Antibody Fv variants against the RRM domain of human heterogeneous nuclear ribonucleoprotein M

Target, an RRM domain of human heterogeneous nuclear ribonucleoprotein M: STVFVANLDYKVGWKKLKEVFSMAGVVVRADILEDKDGKSRGIGTVTFEQSIEAVQAISMFNGQLLFDRPMHVKMDER

Starting Fv, numbered sequentially along each chain: VH: QVQLVQSGAEVKKPGASVKVSCKASGYSFSLRFINWVRQAPGQGLEWMGEIIWQLDFAYYDEKFQGRVTMTRDTSISTAYMELSRLRSDDTAVYYCARSDLDSDEAFPYWGQGTTVTVSS VL: DIQMTQSPSFLSASVGDRVTITCRASQSIGTILAWYQQKPEKAPKRLIYKASTLQSGVPSRFSGSGSGTEFTLTISSLQPEDFATYYCQQIDERPYTFGQGTKLEIK

Modelled complex:
């Protein structure tokens, strides 16, 4: 029930990520992934309550602009 | 143990394409980045781009944008770099190098290099 | 893009010498910098990351320092196996650029 989101502008924090992705469903958790130095590499995760909501998020947001950058949204299949 | 083993040397004519493979062993739950770096004869190292293994998404240096494609095949643990519309100044040794997200290390793991010669 | 400028481009030294190689970034990169050693016909080998952290297995005669825009690699007592080309690389932001290299030769 988690998606990865890549190609994020560095201005995108977890709050903005949650705000945007809440349009697809109930967001349980949104995170911006950081390396050990605390640097963002423009990658985050969004966890939904239901897996159908994650599928909807991919359909709605993959390729869509956020701060003039097209998001890459893919199911976390780890 | 992380190991990166690259495909063999290639000789190409201008205008052709080359696809170099990099078989990457060594599991990590963290996001894995496979970087491609080239080195022309007698010259320095030049970063070309990286693919995020788990996402099948690549960032390219803009000087290669439109000519380079980085992909991977999870079933055979192999990353690929394809460079099209080759010209003589693309003659170089091409390296793959790996880093992981939860490490602030630069490139601790390198392949052995693949020599690509572009000659008319 | 962040430009990385190494100096000197060539350095001639004797076994036992102390050598210093400098790397300058065109904008602050904090400490997000690595040093590599490359011998002919070989892939680069990481020596130092985070500006000053020595890679396991690298001799203690190698040290790194600096932050912001100025960084230094020091070899305190040069050994025969240290004659190679050295590169710095920033990994603060894409593209992850390298310095042009410093070739260290036997005097």
């Amino acid at each position: 029930s988690t998606v990865f989101v890549a190609n994020l502008d560095y201005k995108v924090g977890w709050k903005k990520l949650k705000e945007v992705f809440s349009m697809a469903g109930v967001v349980v958790r949104a995170d911006i992934l950081e390396d050990k130095d605390g640097k963002s590499r423009g990658i985050g995760t969004v966890t939904f309550e239901q897996s159908i909501e994650a599928v909807q998020a991919i359909s709605m947001f993959n390729g869509q602009l956020l701060f003039d950058r097209p998001m890459h949204v893919k199911m976390d299949e780890r | 143990q992380v190991q990166l083993v690259q495909s063999g040397a290639e000789v190409k004519k201008p205008g052709a394409s080359v696809k170099v493979s990099c078989k990457a062993s060594g599991y990590s739950f963290s996001l894995r980045f496979i970087n491609w770096v080239r080195q022309a004869p007698g010259q320095g190292l030049e970063w070309m781009g990286e693919i995020i293994w788990q996402l099948d998404f690549a960032y390219y240096d803009e000087k290669f944008q439109g000519r380079v494609t980085m992909t991977r095949d999870t079933s055979i643990s192999t990353a690929y770099m394809e460079l099209s519309r080759l010209r003589s100044d693309d003659t170089a040794v091409y390296y793959c190098a790996r880093s992981d997200l939860d490490s602030d290390e630069a490139f601790p793991y390198w392949g052995q290099g693949t020599t690509v010669t572009v000659s008319s | 893009d962040i430009q990385m400028t190494q100096s000197p481009s060539f350095l001639s030294a004797s076994v036992g010498d102390r050598v210093t190689i400098t790397c300058r970034a065109s904008q602050s990169i904090g400490t997000i910098l690595a040093w590599y050693q490359q011998k002919p016909e070989k892939a680069p080998k990481r020596l130092i990351y985070k500006a000053s952290t020595l890679q396991s297995g690298v001799p203690s005669r190698f040290s790194g320092s600096g932050s912001g825009t100025e960084f230094t690699l020091t070899i305190s007592s040069l050994q025969p196996e240290d004659f190679a080309t050295y590169y710095c690389q920033q990994i603060d932001e894409r593209p992850y650029t390298f310095g042009q290299g410093t070739k260290l030769e036997i005097k």

All structures and outcomes described here are computed predictions, and none was measured in an experiment.

Mutant 1. The heavy-chain L55I variant, set against the starting design, was predicted to be a stronger binder. In CDR-H2, Leu55 had rested against target Phe4 and made a backbone hydrogen bond to target His72, both on β-strands. Isoleucine kept these contacts and also reached target Ala6, so its branched shape may have suited this small hydrophobic patch. Elsewhere, heavy-chain Gln54 met target Arg78 and light-chain Lys50 formed a salt bridge with target Asp37, so the gain need not have been local. This mutant became the current lead.

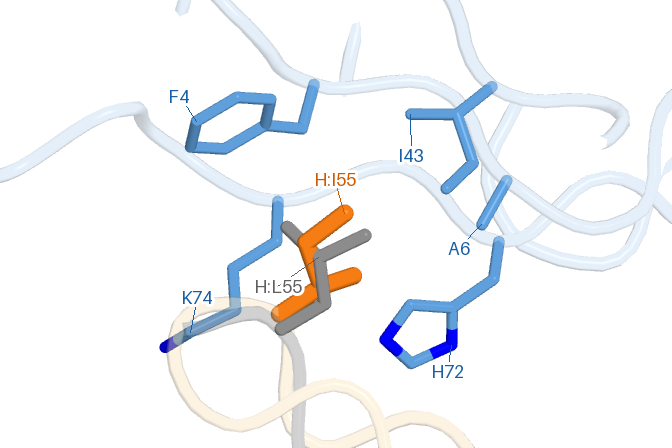
Heavy-chain L55I beside target Phe4, Ala6 and His72, with the old side chain in gray, the new one in orange and target residues in blue. The close-ups each come from a single predicted structure, whose polar contacts are dashed; the description keeps to bonds found in a majority of the models.

Mutant 2. Here heavy-chain F29S+Q54E raised predicted binding over the current lead. Phe29 in CDR-H1 had lain against target Arg78 and hydrogen-bonded to it through the backbone, whereas serine made no lasting contact. In CDR-H2, Glu54 kept the glutamine's contact with Arg78 and added target Phe4. A carboxylate near an arginine could be favorable, but no salt bridge appeared, and neither substitution was tested alone. Both were carried forward.

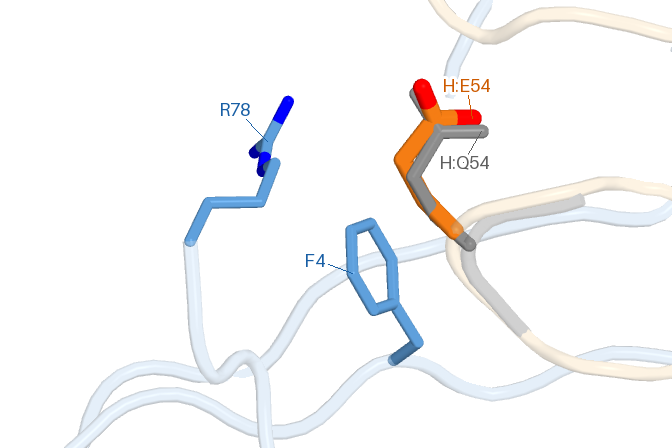
Heavy-chain Q54E with target Phe4 and Arg78.

Mutant 3. Incorporating light-chain R94F reduced the predicted affinity. Arg94 in CDR-L3 had hydrogen-bonded to target Tyr10 and to the backbone of target Arg41. Phenylalanine, whose ring can make neither bond, only grazed Tyr10, and the backbone bond from heavy-chain Ile55 to target His72 also disappeared. The arginine's hydrogen bonds apparently outweighed the cost of its positive charge near Arg41, and it was retained.

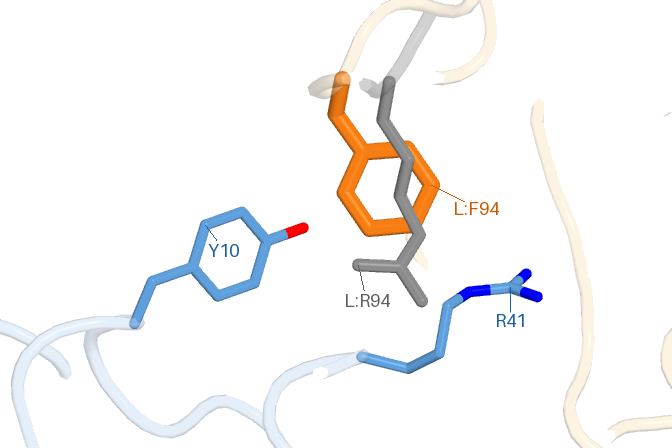
Light-chain R94F with target Tyr10 and Arg41.

Mutant 4. The heavy-chain F33W variant was modelled as an equivalent binder to the current lead. Tryptophan at this CDR-H1 position lay against target Arg41 and Ile43, just as phenylalanine had. Heavy-chain Asp102 gained a backbone hydrogen bond to target Lys36, while light-chain Arg94 lost its bond to the Arg41 backbone. Either aromatic ring seemed sufficient to cover this surface, and Phe33 stayed.

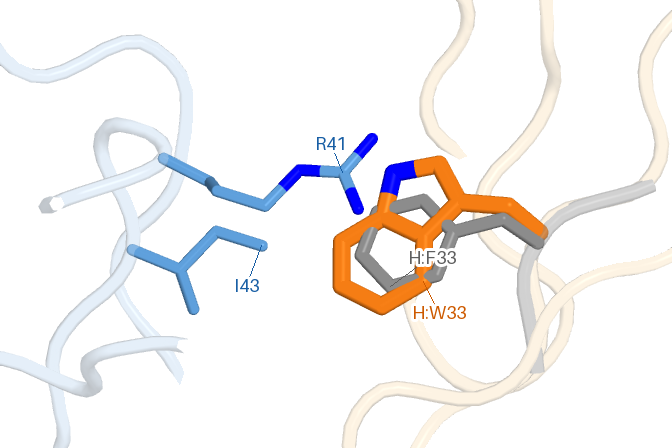
Heavy-chain F33W with target Arg41 and Ile43.

Mutant 5. Here heavy-chain Y59Q + light-chain D92W kept computed binding about steady. Tyr59 in CDR-H2 had leaned on target Asn7 and hydrogen-bonded to its backbone, while glutamine only brushed target Asn7 and Arg69. In CDR-L3, Trp92 exchanged the aspartate's salt bridge with target Lys39 for packing against that lysine, keeping the backbone hydrogen bond. Light-chain Arg94 also let go of target Tyr10. The substitutions may have offset each other or may each have mattered little, and neither was kept.

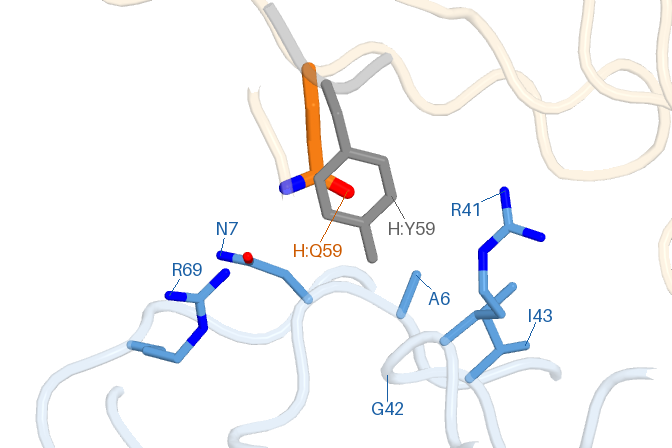
Heavy-chain Y59Q with target Asn7, Arg41, Arg69 and their neighbors.

Mutant 6. Incorporating heavy-chain I52F+L101D sharply reduced the expected affinity. Ile52 in CDR-H2 had contacted target Ile43, and Leu101 in CDR-H3 had nestled against target loop residues Leu33, Glu34 and Arg41. The mutant could not be placed reliably on the target, so there were no new contacts to interpret. A phenyl ring may have crowded Ile43, or aspartate may have been poorly tolerated beside a leucine and a glutamate. The two effects could not be separated, and the current lead stood.

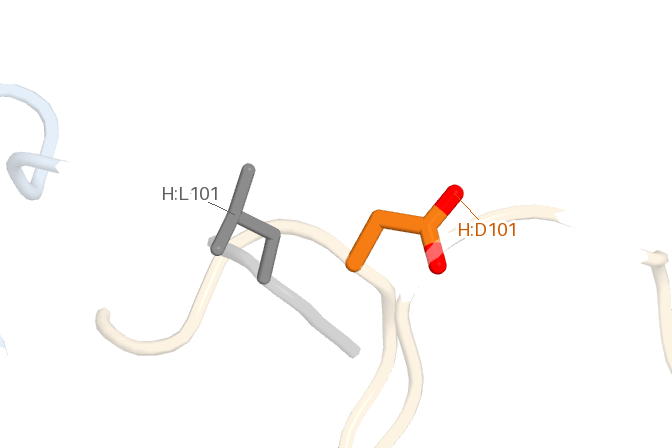
Heavy-chain L101D, with the previous binder superimposed on the new pose.

Mutant 7. Set against the current lead, the heavy-chain I55Q variant was predicted to bind about equally well. Glutamine still touched target Phe4, but its backbone hydrogen bond went to target Lys74 instead of His72, and it added bonds to target Asp76 and the Glu77 backbone. Meanwhile, heavy-chain Leu31 shifted from target Phe4 and Ile43 to Leu33 and Arg78, and heavy-chain Phe33 lost Ile43. The new polar bonds plausibly just compensated for the lost hydrophobic packing. Ile55 remained.

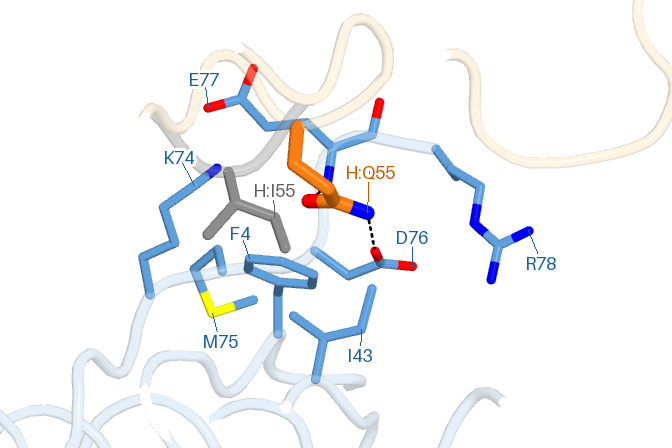
Heavy-chain I55Q with target Phe4, Ile43 and the stretch from Lys74 to Arg78.

Mutant 8. Here heavy-chain I55L left predicted binding essentially unchanged. The restored leucine made the same contact with target Phe4 and the same backbone hydrogen bond to target His72. Elsewhere, heavy-chain Glu105 settled against target Lys36 and light-chain Tyr96 against target Arg41, while light-chain Arg94 lost its bond to target Tyr10. Isoleucine's earlier advantage did not show in this background, suggesting that it depended on context. The current lead was unchanged.

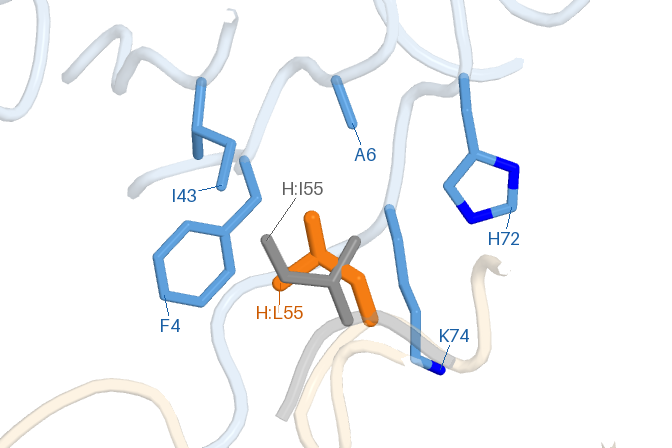
Heavy-chain I55L with target Phe4, Ala6 and His72.

Mutant 9. Incorporating heavy-chain F57S greatly reduced the modelled affinity. The Phe57 ring in CDR-H2 had spanned target Ala6, Asn7 and His72, whereas serine offered only a hydrogen bond to His72. Heavy-chain Ile55 moved its backbone bond from His72 to target Lys74, heavy-chain Asp56 formed a salt bridge with that lysine, and heavy-chain Glu50 lost its salt bridge with target Arg41. The ring probably both buried surface and held the loop in register, which the new polar contacts could not make up for. Phe57 was kept.

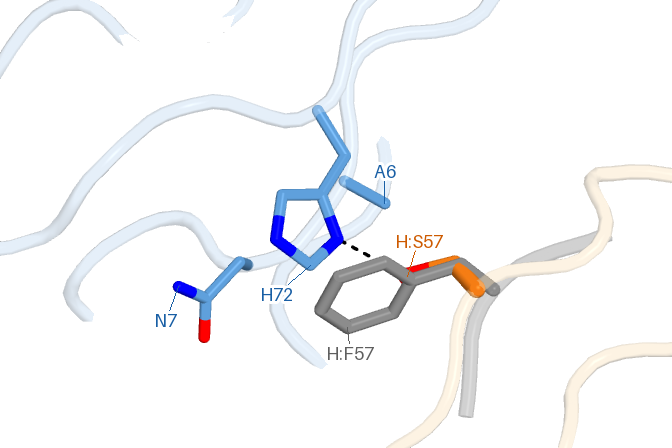
Heavy-chain F57S with target Ala6, Asn7 and His72.

Mutant 10. The heavy-chain S103R variant was computed to be a weaker binder than the current lead. Ser103 in CDR-H3 had made only glancing contact with target Asp35 and Arg41. Arginine formed a salt bridge with Asp35 and lay along target Lys39, but this put its charge close to both Lys39 and Arg41. Heavy-chain Leu31 also lost target Ile43, and heavy-chain Leu101 lost target Leu33. Repulsion and loosened packing likely cost more than the bridge returned, and the substitution was dropped.

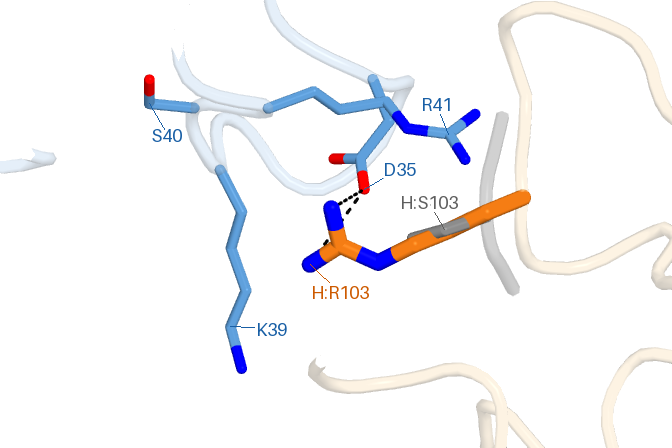
Heavy-chain S103R with target Asp35, Lys39, Ser40 and Arg41.

Mutant 11. Here heavy-chain D100E held predicted binding roughly level. Asp100 in CDR-H3 had made a backbone hydrogen bond to target Arg41, while the longer glutamate had no persistent target contact. Heavy-chain Asp104 picked up a salt bridge with the same arginine, which may have balanced the loss. The current lead kept Asp100.

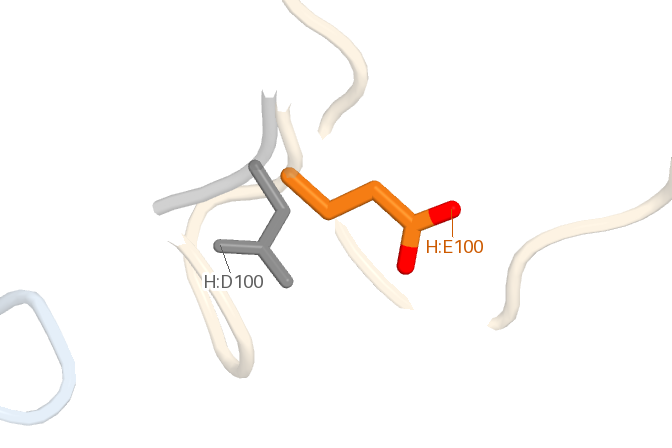
Close-up of the heavy-chain D100E substitution.

Mutant 12. Incorporating heavy-chain E105D boosted the predicted affinity. Glu105 in CDR-H3 had formed a salt bridge with target Lys36. The shorter aspartate gave that up and sat near the like charge of target Asp37. Both changes would ordinarily be unfavorable, so the contacts did not explain the result. This mutant became the current lead, adding E105D to heavy-chain F29S+Q54E+L55I.

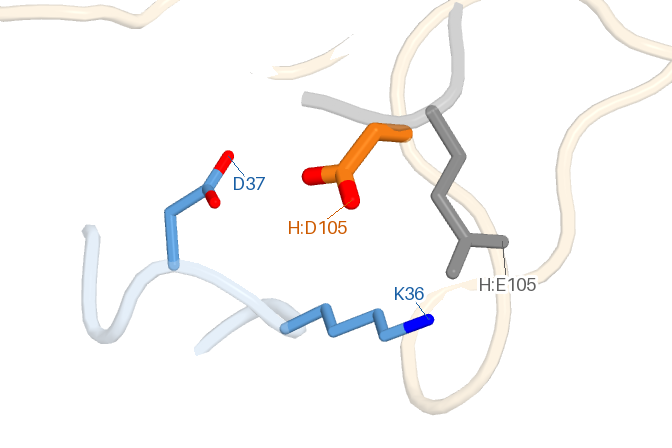
Heavy-chain E105D with target Lys36 and Asp37.

Mutant 13. The heavy-chain I55L variant, now set against the lead carrying Asp105, was predicted to be a weaker binder. Both isomers touched target Phe4 and Ala6 and kept the backbone hydrogen bond to target His72. The only addition was light-chain Tyr96 resting against target Arg41, so the contacts gave no clear cause. Taken with mutants 1 and 8, isoleucine matched or exceeded leucine depending on the background, and it stayed.

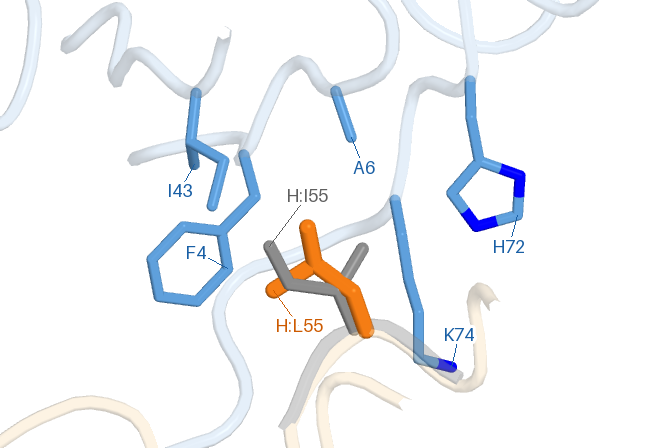
Heavy-chain I55L with target Phe4, Ala6, Ile43, His72 and Lys74.

Mutant 14. Here heavy-chain D56Q lowered computed binding. Asp56 in CDR-H2 had only skimmed target His72 and Lys74, and glutamine retained just the marginal contact with His72. Light-chain Lys50 also came near the like charge of target Lys36. The aspartate may have supplied a longer-range attraction to Lys74, which also had heavy-chain framework Arg72 close by. The substitution was not carried forward.

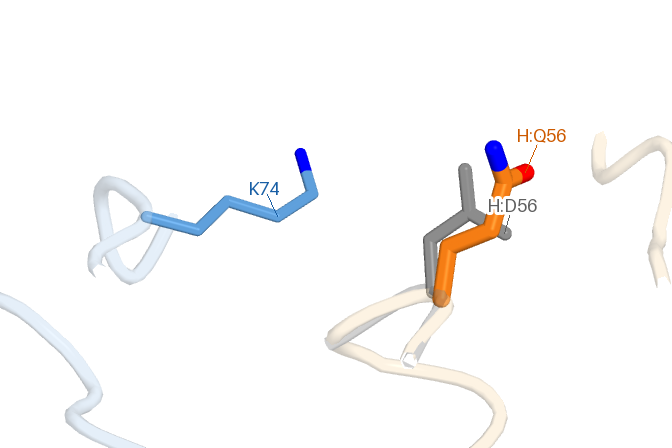
Heavy-chain D56Q with target Lys74.

Mutant 15. Incorporating light-chain I32Y+K50H probably reduced affinity, though this prediction was less certain. Ile32 in CDR-L1 had rested against target Asp37. Tyrosine hydrogen-bonded to target Asp35 and Asp37 and lay against Asp35 and Lys39. In CDR-L2, however, histidine lost the lysine's salt bridge with Asp37 and scarcely reached the loop, and heavy-chain Leu101 came away from target Glu34 and Asp35. These losses may have outweighed the new bonds, but neither substitution was isolated, and both were left out.

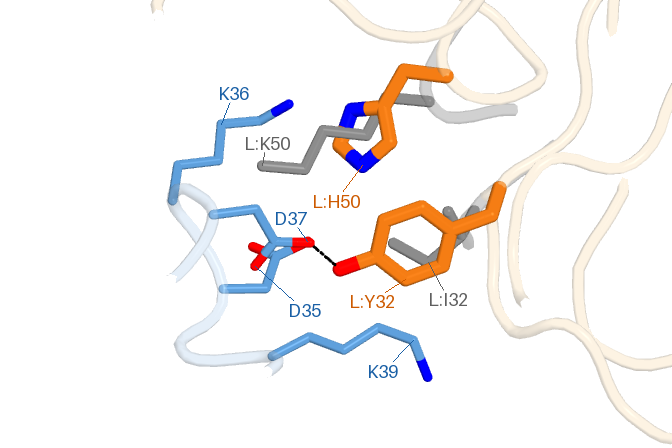
Light-chain I32Y+K50H with target Asp35, Lys36, Asp37 and Lys39.

Mutant 16. The heavy-chain E50Q variant was modelled as a weaker binder than the current lead. Glu50 in CDR-H2 had formed a salt bridge with target Arg41, whereas the neutral glutamine found no stable partner on the target. Heavy-chain Tyr59 and Asp102 gained hydrogen bonds, but heavy-chain Leu31 lost target Ile43, and heavy-chain Leu101 lost target Leu33 and Glu34. Since glutamine is nearly the same size as glutamate, the missing charge was the likely cause. Glu50 stayed.

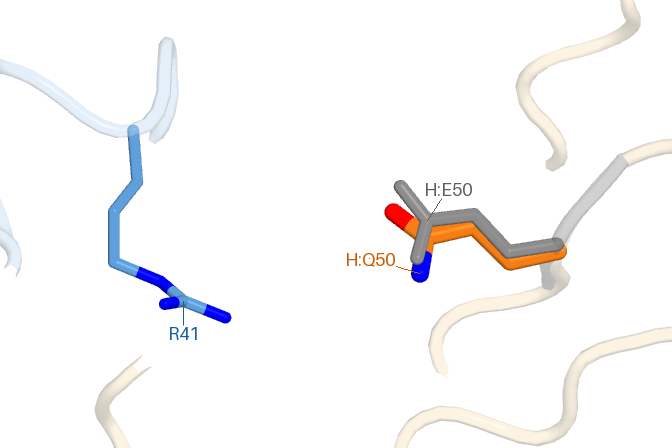
Heavy-chain E50Q with target Arg41.

The best design overall was mutant 12, carrying heavy-chain F29S+Q54E+L55I+E105D. It was predicted to bind far better than the starting Fv, with moderate confidence in the modelled interface.

Final design: VH: QVQLVQSGAEVKKPGASVKVSCKASGYSSSLRFINWVRQAPGQGLEWMGEIIWEIDFAYYDEKFQGRVTMTRDTSISTAYMELSRLRSDDTAVYYCARSDLDSDDAFPYWGQGTTVTVSS VL: DIQMTQSPSFLSASVGDRVTITCRASQSIGTILAWYQQKPEKAPKRLIYKASTLQSGVPSRFSGSGSGTEFTLTISSLQPEDFATYYCQQIDERPYTFGQGTKLEIK

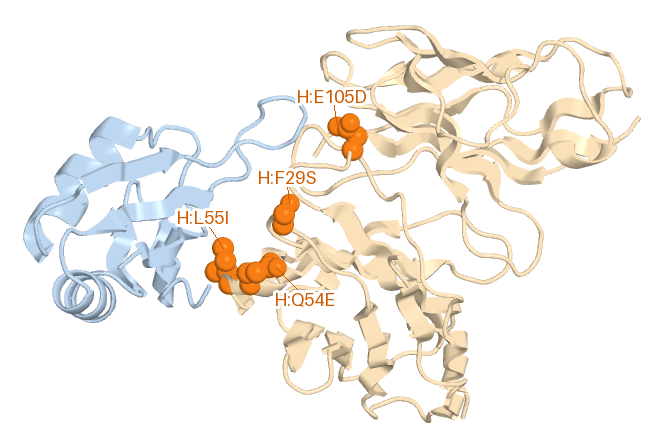
The whole final complex, with the target in pale blue, the binder in pale orange and the side chains that differ from the start as orange spheres.

On the target's β-strands, the predictions favored hydrophobic cover. Heavy-chain Leu31, Phe33, Ile52, Ile55 and Phe57 lay over target Phe4, Ala6, Ile43 and His72. Position 57 strongly preferred its aromatic ring to serine, while position 33 accepted either phenylalanine or tryptophan. Isoleucine was the most dependable choice at 55, although glutamine matched it through different contacts. The predictions also favored heavy-chain Ser29 with Glu54, tested only as a pair, and Asp105, for reasons the contacts did not reveal.

Along the target's charged loop from Leu33 to Arg41, they favored complementary charges and hydrogen bonds around the packing of heavy-chain Leu101. Target Arg41 was best served by an acid at heavy-chain 50 for its side chain and arginine at light-chain 94 for its backbone. Light-chain Lys50 and Asp92 paired with target Asp37 and Lys39, though neither was varied alone. The changes to avoid, by these predictions, were neutralizing heavy-chain Glu50 or Asp56, putting arginine at heavy-chain 103, replacing light-chain Arg94 with a nonpolar ring, and probably light-chain I32Y+K50H. The costliest were removing the heavy-chain Phe57 ring and combining added bulk at heavy-chain 52 with an acid at 101.